Engineer: The target is the response regulator rcp1 from Gammaproteobacteria: MSKKLSVLIVEDDDVSAESITRSLRKVAPDIEIIHAEEGKTAIEILEKTHPDKVIKSPFLVLLDLNMPVMNGFEFLEYIRDSKNLQDTVIFILTTSNDDTDRSRAYANNVAGYMVKSEVGPQFAKLTTLLSAYRSAVELNS

The starting binder is a nanobody, numbered sequentially along its chain: QLQLVESGGGLVQAGGSMRLSCAASRNSDFSSMGWHRQAPGKQRELVAKIGYLSTFYADSVKGRFTISRDNTKNTVYLQMNSLKVEDTAVYYCAAIDSYSYDEYWGQGTQVTVSS

Predicted complex (target, then binder):
Amino acid sequence: MSKKLSVLIVEDDDVSAESITRSLRKVAPDIEIIHAEEGKTAIEILEKTHPDKVIKSPFLVLLDLNMPVMNGFEFLEYIRDSKNLQDTVIFILTTSNDDTDRSRAYANNVAGYMVKSEVGPQFAKLTTLLSAYRSAVELNS
Amino acid sequence: QLQLVESGGGLVQAGGSMRLSCAASRNSDFSSMGWHRQAPGKQRELVAKIGYLSTFYADSVKGRFTISRDNTKNTVYLQMNSLKVEDTAVYYCAAIDSYSYDEYWGQGTQVTVSS
Repeated sequence: MSKKLSVLIVEDDDVSAESITRSLRKVAPDIEIIHAEEGKTAIEILEKTHPDKVIKSPFLVLLDLNMPVMNGFEFLEYIRDSKNLQDTVIFILTTSNDDTDRSRAYANNVAGYMVKSEVGPQFAKLTTLLSAYRSAVELNS
Repeated sequence: QLQLVESGGGLVQAGGSMRLSCAASRNSDFSSMGWHRQAPGKQRELVAKIGYLSTFYADSVKGRFTISRDNTKNTVYLQMNSLKVEDTAVYYCAAIDSYSYDEYWGQGTQVTVSS
């Protein structure tokens, strides 16, 4: 079995979040996936202040940049300013193919930037990446 | 051995205010600290939690209770205003370690609200 890994999906679109979840579970049936519909909820989950949703270490975040209320950059910048969470592994998965967005994300030390239209059918490139990442990388626990 | 020590409980009249404090016995890094309560014959319920960037309040206390933390003292506070008889309970401090995610609990402090 591959190493334990939890994934926090930060995504306002429930259909996208469900599709990503189904695709990840096909390749990693034991993977724990938590969905946050907005950045504020994601912060509550990561800080363990959320009443119902719990994420276990080790984990990584899949972050959509285009969200209402607290957009993905606001979330990302809050996380990087946090003493406890500043080293959180974050992959961007977004509809934006804007060079400015990509540069801003990398300036905030994301692990990678994926455009939803470019990850293949059923998120095949994403699932391949995360499967390899889980098996090849020693995560802090 | 890390201990959480609550203080500030006691008897108060309805409509009054009370402030609870909870201090950790050693300097630790907590991702969250918070308060739970248990009224006689009821299950323990979450009252409020605070992280570095986030807070949570149960609906029953929103607008009346305020949680805050002083990270330099590893202390969490619960300011309770407009107290009601139904707020009568033992209040327990809890904290979650930032790195191990171990959960620590205090021994509890009684808050009694008289009419």

How does it sit?

Analyst: Every structure and binding effect here is a computational prediction, with no experimental measurement behind it. The binder's CDR2 wraps around target E47, a helix residue that hydrogen-bonds to the backbone of binder Y52, L53 and S54. In the adjoining target loop, the K48 backbone bonds to binder S32 and K49, while target P51 rests against binder L46 and F56. From CDR3, I96 and Y101 also lean on target K48. This is our first baseline, the design to beat.

Engineer: What do S31R in CDR1 and Y52A, L53V and F56L in CDR2 do?

Analyst: Together they are predicted to be deleterious, so the baseline stands. Binder S31 only grazes the target, but Y52 lies against target N84, L53 against I43, E47 and Y78, and F56 against P51. The new design has no reliable pose. Shrinking three contact residues plausibly leaves gaps, though no single substitution can be blamed.

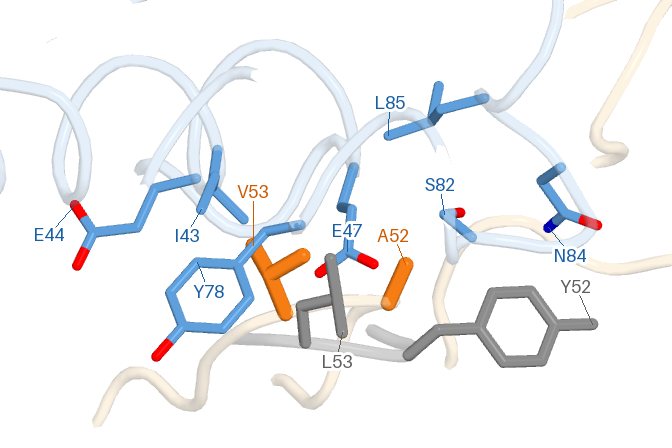
L53V and Y52A laid onto the earlier pose, with old side chains gray, new ones orange, and target residues including I43, E47, Y78 and N84 blue. These views use one predicted model apiece and draw its polar contacts as dashes; the description keeps to bonds found in a majority of the models.

Engineer: What about I50Y, Y52K and F56W in CDR2, with Y101D in CDR3?

Analyst: This design is predicted to be deleterious, and its placement is uncertain. Binder Y52 and Y101 give up rings that meet target N84 and K48, respectively, and charged replacements may cover those surfaces poorly. Larger rings at 50 and 56 could also crowd target T49 and P51.

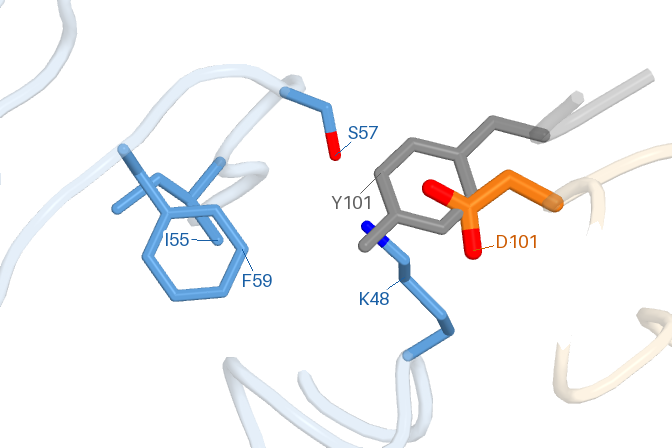
Y101D beside target K48, I55, S57 and F59.

Engineer: And F30L, S54A and E103Y, one in each CDR?

Analyst: The combination is predicted to be deleterious. Binder F30 and E103 have no stable target contact, whereas the S54 hydroxyl hydrogen-bonds to target E47 and T49. Alanine lacks that hydroxyl, making it the natural suspect, but there is no dependable pose to confirm this.

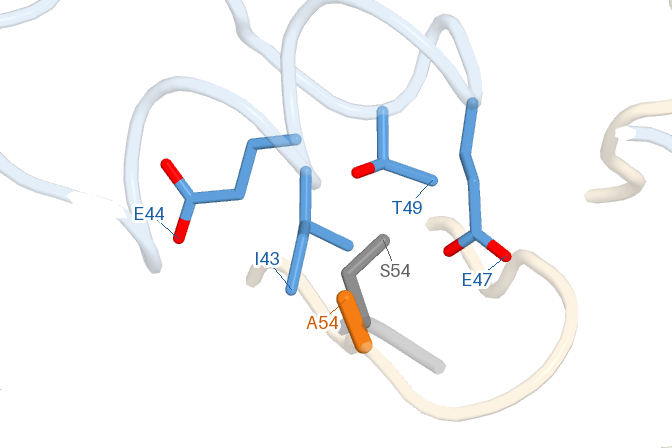
S54A laid onto the earlier pose, with target I43, E44, E47 and T49.

Engineer: How does F56Y in CDR2 fare alone?

Analyst: It is predicted to be neutral and is not kept. Tyrosine meets target P51 as phenylalanine does, although binder framework residue L46 loses its contact there. Either flat ring seems to suit the proline.

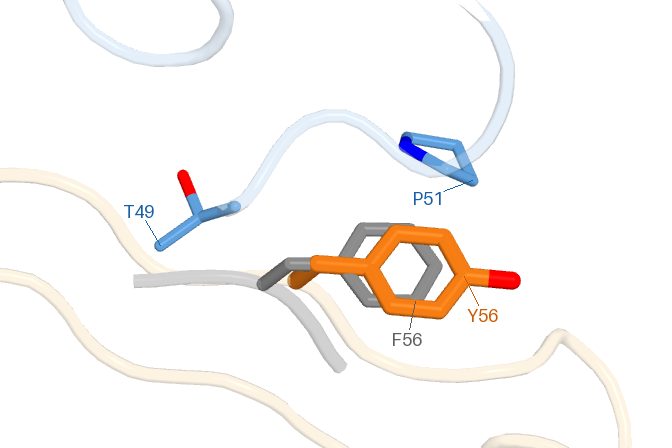
F56Y with target T49 and P51.

Engineer: Suppose CDR2 takes K49Q and G51Y, and CDR3 takes I96W?

Analyst: That set is predicted to be deleterious, and no clear binding mode emerges. In the baseline, binder K49 bonds to the target K48 backbone, I96 rests on K48, and G51 skims target E47 and T49. Glycine has no side chain, so a tyrosine there may not fit, though the other substitutions could contribute.

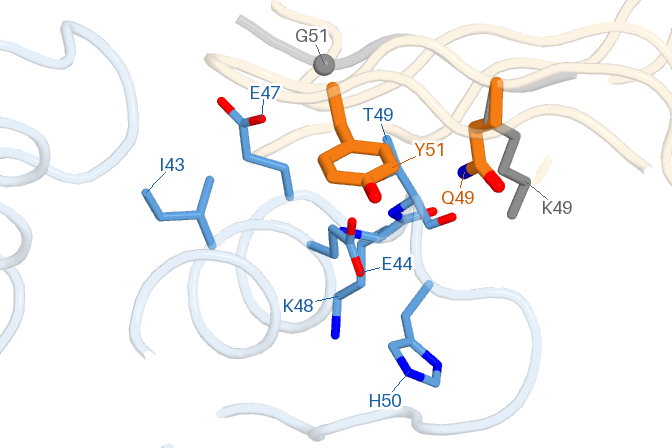
G51Y and K49Q laid onto the earlier pose, near target E47, K48 and T49.

Engineer: What comes of Y52H and S54T in CDR2, plus S100G in CDR3?

Analyst: They are predicted to be beneficial, and all three enter the baseline. Binder H52 hydrogen-bonds to target N84, where tyrosine simply rested. T54 keeps the bonds to target E47 and T49 and adds contact with I43, as suits a residue with both a hydroxyl and a methyl. Binder G100 brushes target K48, while Y101 loses its packing there. The credit belongs to the group.

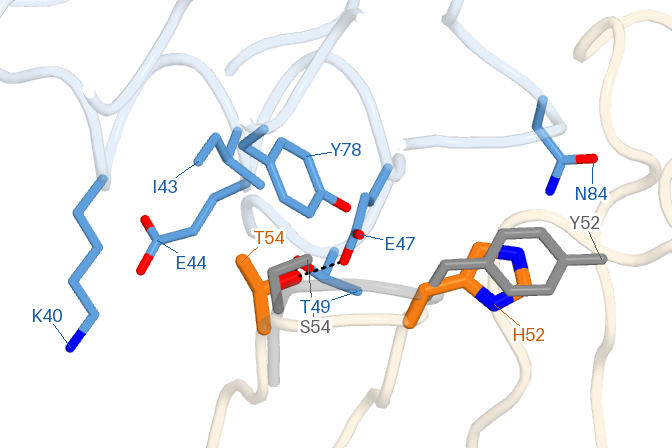
S54T and Y52H with target I43, E44, E47, T49 and N84.

Engineer: From there, what about S31T in CDR1 with G51Y, L53V and T54I in CDR2?

Analyst: These are predicted to be strongly deleterious and are dropped. The design cannot be placed reliably. Isoleucine cannot reproduce the hydroxyl bonds from binder T54 to target E47 and T49, valine at 53 may fall short of target Y78, and tyrosine at 51 may crowd the loop.

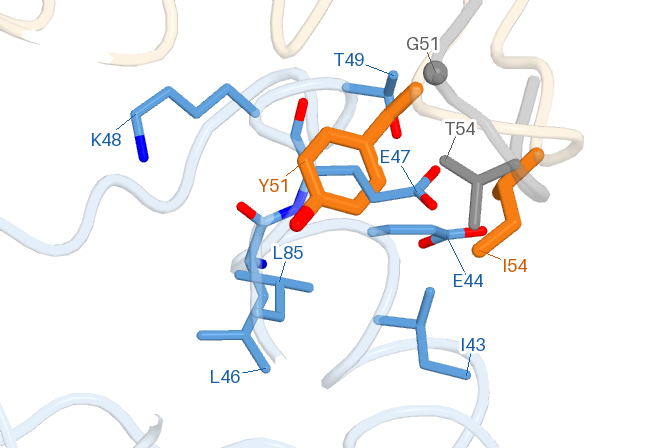
T54I and G51Y laid onto the earlier pose, near target I43, E44, E47 and T49.

Engineer: And reverting with T54S and G100S while adding F56R?

Analyst: This design is predicted to be strongly deleterious, leaving the baseline unchanged. Both serines are compatible with the starting pose, so suspicion falls on arginine, which puts a flexible, charged chain where a ring meets target P51. With no trustworthy new pose, that remains an inference.

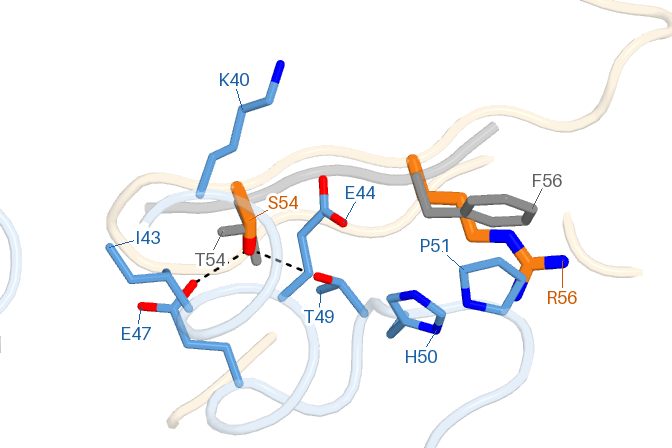
T54S and F56R with target E44, E47, T49 and P51.

Engineer: What does F56Y do on this baseline?

Analyst: Again it is predicted to be neutral, so phenylalanine stays. The ring still meets target P51, and binder Y101 regains contact with target K48, but the added hydroxyl brings no evident advantage.

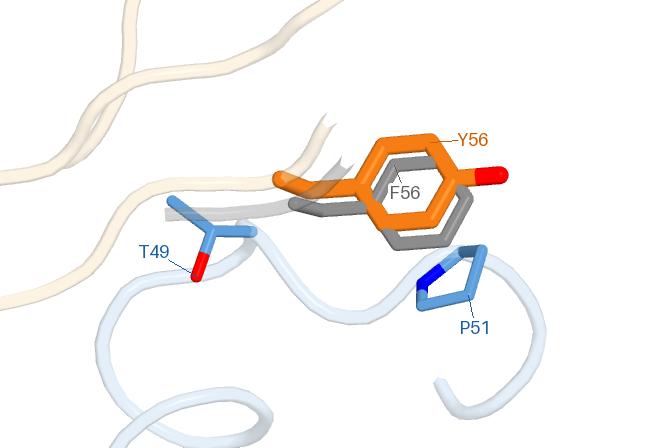
F56Y beside target T49 and P51.

Engineer: How about S32R in CDR1 with I96L, S98E and Y99R in CDR3?

Analyst: The set is predicted to be strongly deleterious, and yields no settled pose. Binder S32 bonds to the target K48 backbone and, like I96, nestles against that residue, whereas S98 and Y99 make only glancing contacts. Arginine may be too large for position 32, but its effect is not isolated.

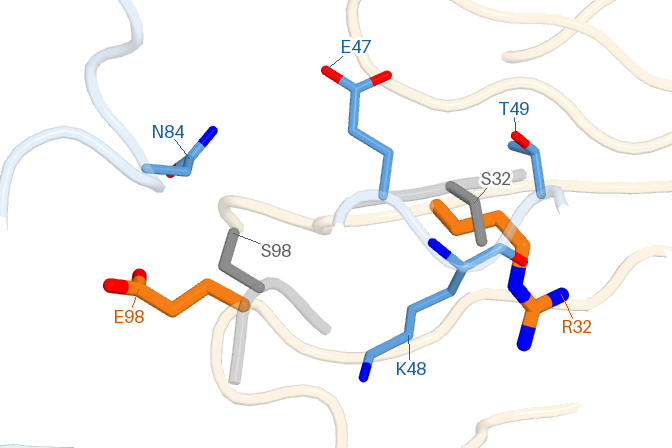
S32R and S98E with target E47, K48, T49 and N84.

Engineer: What happens with D29Q, T54K, F56M and S98I, spread across the CDRs?

Analyst: They are predicted to be strongly deleterious, and none is retained. They replace binder D29, which bonds to target N84, along with the T54 hydroxyl serving target E47 and T49 and the ring against target P51. The new geometry is uncertain, but disturbing several anchors at once could explain the drop.

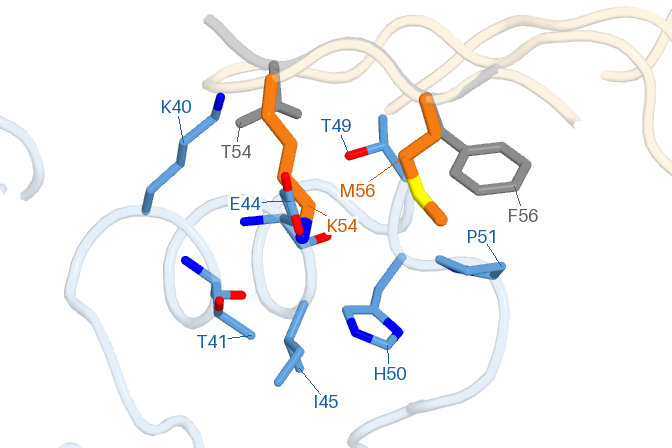
T54K and F56M laid onto the earlier pose, near target E44, T49 and P51.

Engineer: What if CDR2 takes only the reversion H52Y?

Analyst: It is predicted to be deleterious, so histidine stays. Tyrosine keeps its backbone bond to target E47, also bonds to target N84, and even adds packing there. This isolates a preference for histidine that the contacts do not explain.

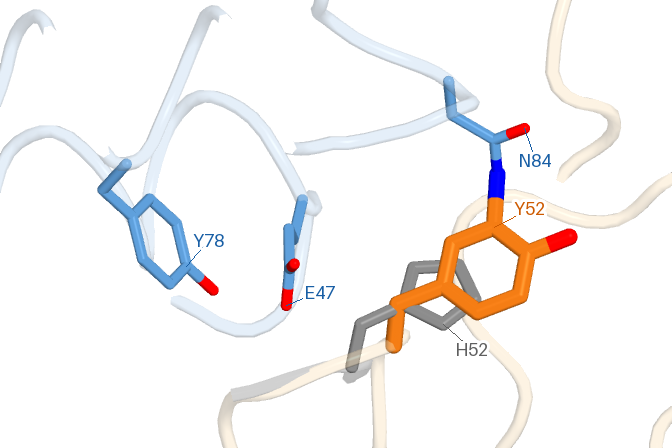
H52Y with target E47, Y78 and N84.

Engineer: And Y101W alone, in CDR3?

Analyst: That substitution is predicted to be neutral and is not adopted. Binder Y101 only skims target S57 and S141, while tryptophan settles against target K48. A broad ring can cover a lysine's hydrocarbon stem, but here it yields no clear gain.

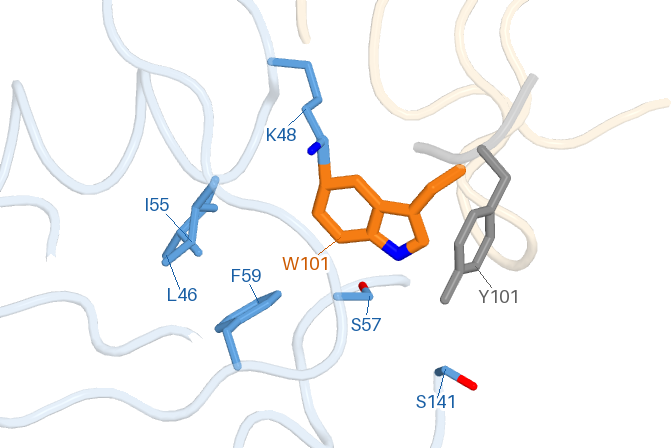
Y101W with target K48, I55, S57, F59 and S141.

Engineer: What about F30N, G51Y and D97S, one per CDR?

Analyst: This design is predicted to be strongly deleterious, with no credible placement. Binder F30 grazes target N84, G51 grazes target E47 and T49, and D97 has no lasting contact. Every design containing G51Y has fared worse, suggesting that CDR2 needs glycine's small size or flexibility, although other substitutions always accompany it.

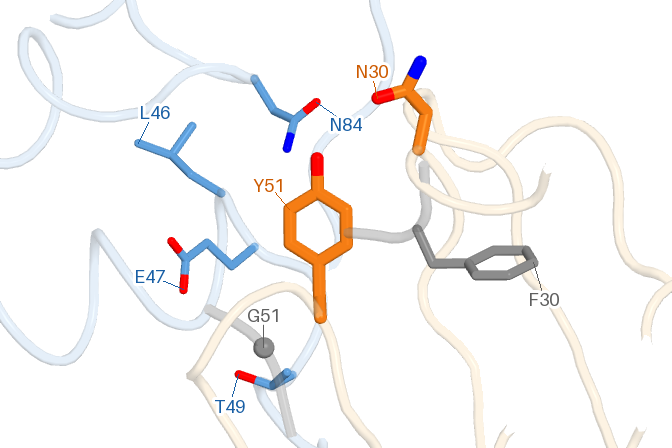
G51Y and F30N with target L46, E47, T49 and N84.

Engineer: How does S31Y in CDR1 do?

Analyst: It is predicted to be neutral, so serine remains. Where serine only brushes target E47 and K48, tyrosine lies against K48, N84 and L85. Binder Y101 also gains contact with target K48 and a hydrogen bond to S57. More contacts do not necessarily improve predicted binding.

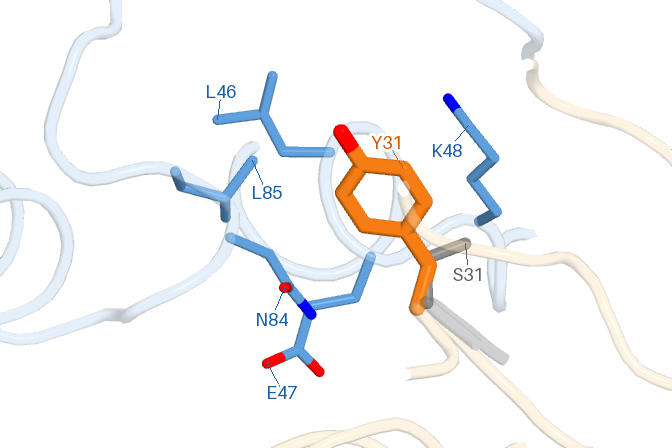
S31Y with target E47, K48, N84 and L85.

Engineer: And L53I in CDR2?

Analyst: This one is predicted to be beneficial and joins the baseline. Isoleucine keeps leucine's backbone bond to target E47 and its contact with Y78, and also reaches target I43. Branching closer to the backbone may fit this hydrophobic helical patch better. CDR3 gains too: the backbones of binder D97 and G100 bond to target K48, and Y101 meets target K56.

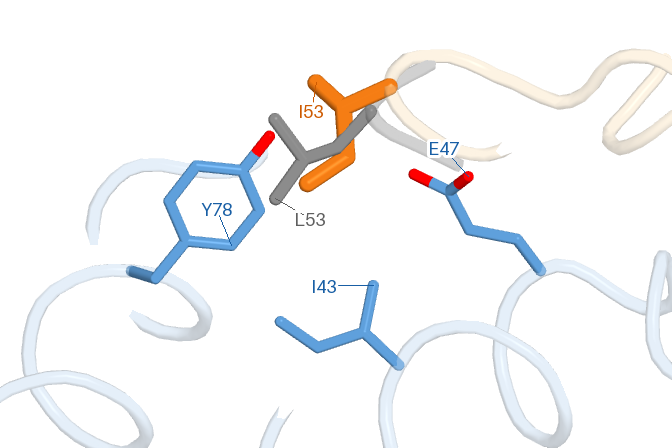
L53I with target I43, E47 and Y78.

Engineer: What follows from S98G, Y99R, G100T and Y101W, all in CDR3?

Analyst: The group is predicted to be beneficial and is carried forward. In the preceding baseline, binder Y101 lies along target K48, I55, K56 and S57, bonding to the I55 and S57 backbone. Tryptophan gives up those bonds but extends the packing to target F59, on a strand. Binder positions 98 and 99 just graze target N84, and T100 has no persistent contact.

Binder S32 gains a bond to the target E47 backbone, while the bonds from H52 to target N84 and from D97 and G100 to target K48 disappear. Since Y101W alone is neutral on an earlier baseline, any benefit from its larger ring may depend on its surroundings.

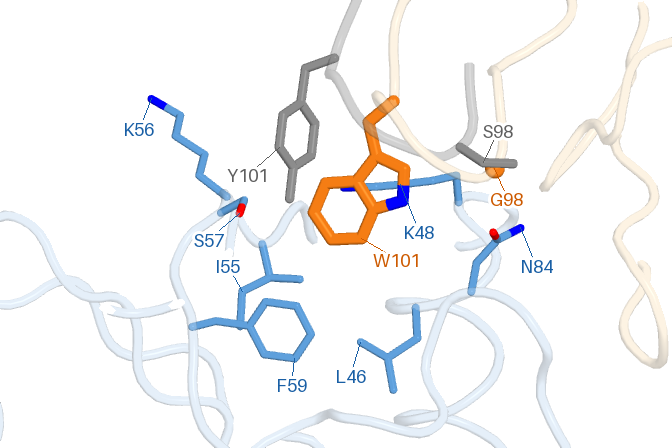
Y101W and S98G with target K48, I55, K56, S57, F59 and N84.

Engineer: What does K49Y do in CDR2?

Analyst: On its own it is predicted to be strongly deleterious, so lysine stays. Binder K49 bonds to the target K48 backbone and lies against target T49, whereas the tyrosine design has no convincing pose. A rigid ring probably cannot follow lysine's slender path to that backbone.

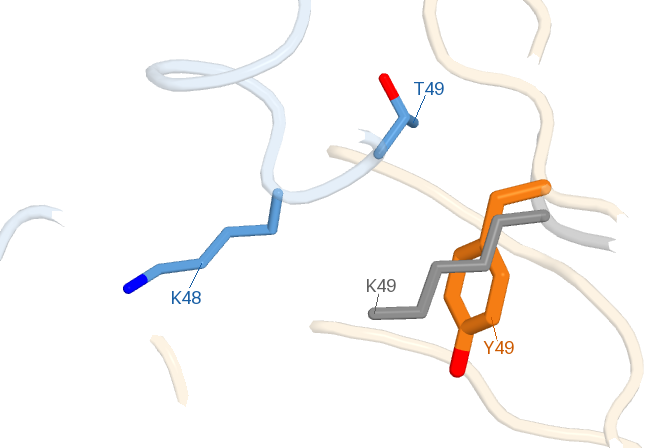
K49Y with target K48 and T49.

Engineer: Which design comes out best overall?

Analyst: The one carrying Y52H, L53I, S54T, S98G, Y99R, S100T and Y101W relative to the start. It is predicted to be far better than the starting design, with a confidently modelled interface. Its sequence is: QLQLVESGGGLVQAGGSMRLSCAASRNSDFSSMGWHRQAPGKQRELVAKIGHITTFYADSVKGRFTISRDNTKNTVYLQMNSLKVEDTAVYYCAAIDGRTWDEYWGQGTQVTVSS

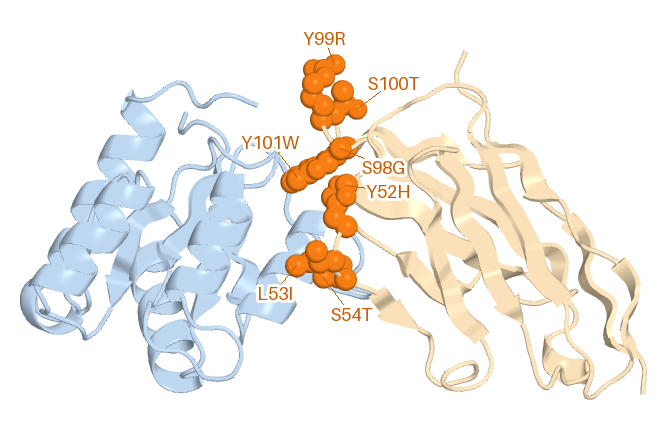
The whole final complex, with the target pale blue, the binder pale orange, and side chains that differ from the start as orange spheres.

Engineer: So what does this target want from a binder?

Analyst: The predictions favor a CDR2 whose backbone at 52 to 54 grips target E47. That means histidine at 52, isoleucine at 53 against target I43 and Y78, and a small hydroxyl residue at 54, threonine in the best design, bonding to target E47 and T49. Target K48 is held by binder S32, K49 and I96, and target P51 by binder L46 and phenylalanine at 56, where tyrosine also serves. Binder D29 bonds to target N84, and W101, in its altered CDR3, spreads from target K48 to F59.

They disfavor tyrosine at binder 49 or 52. Less certainly, because those substitutions come in groups, they also argue against bulk at 32 or 51, shrinking 53, removing the hydroxyl at 54, and losing the ring at 56 or 101.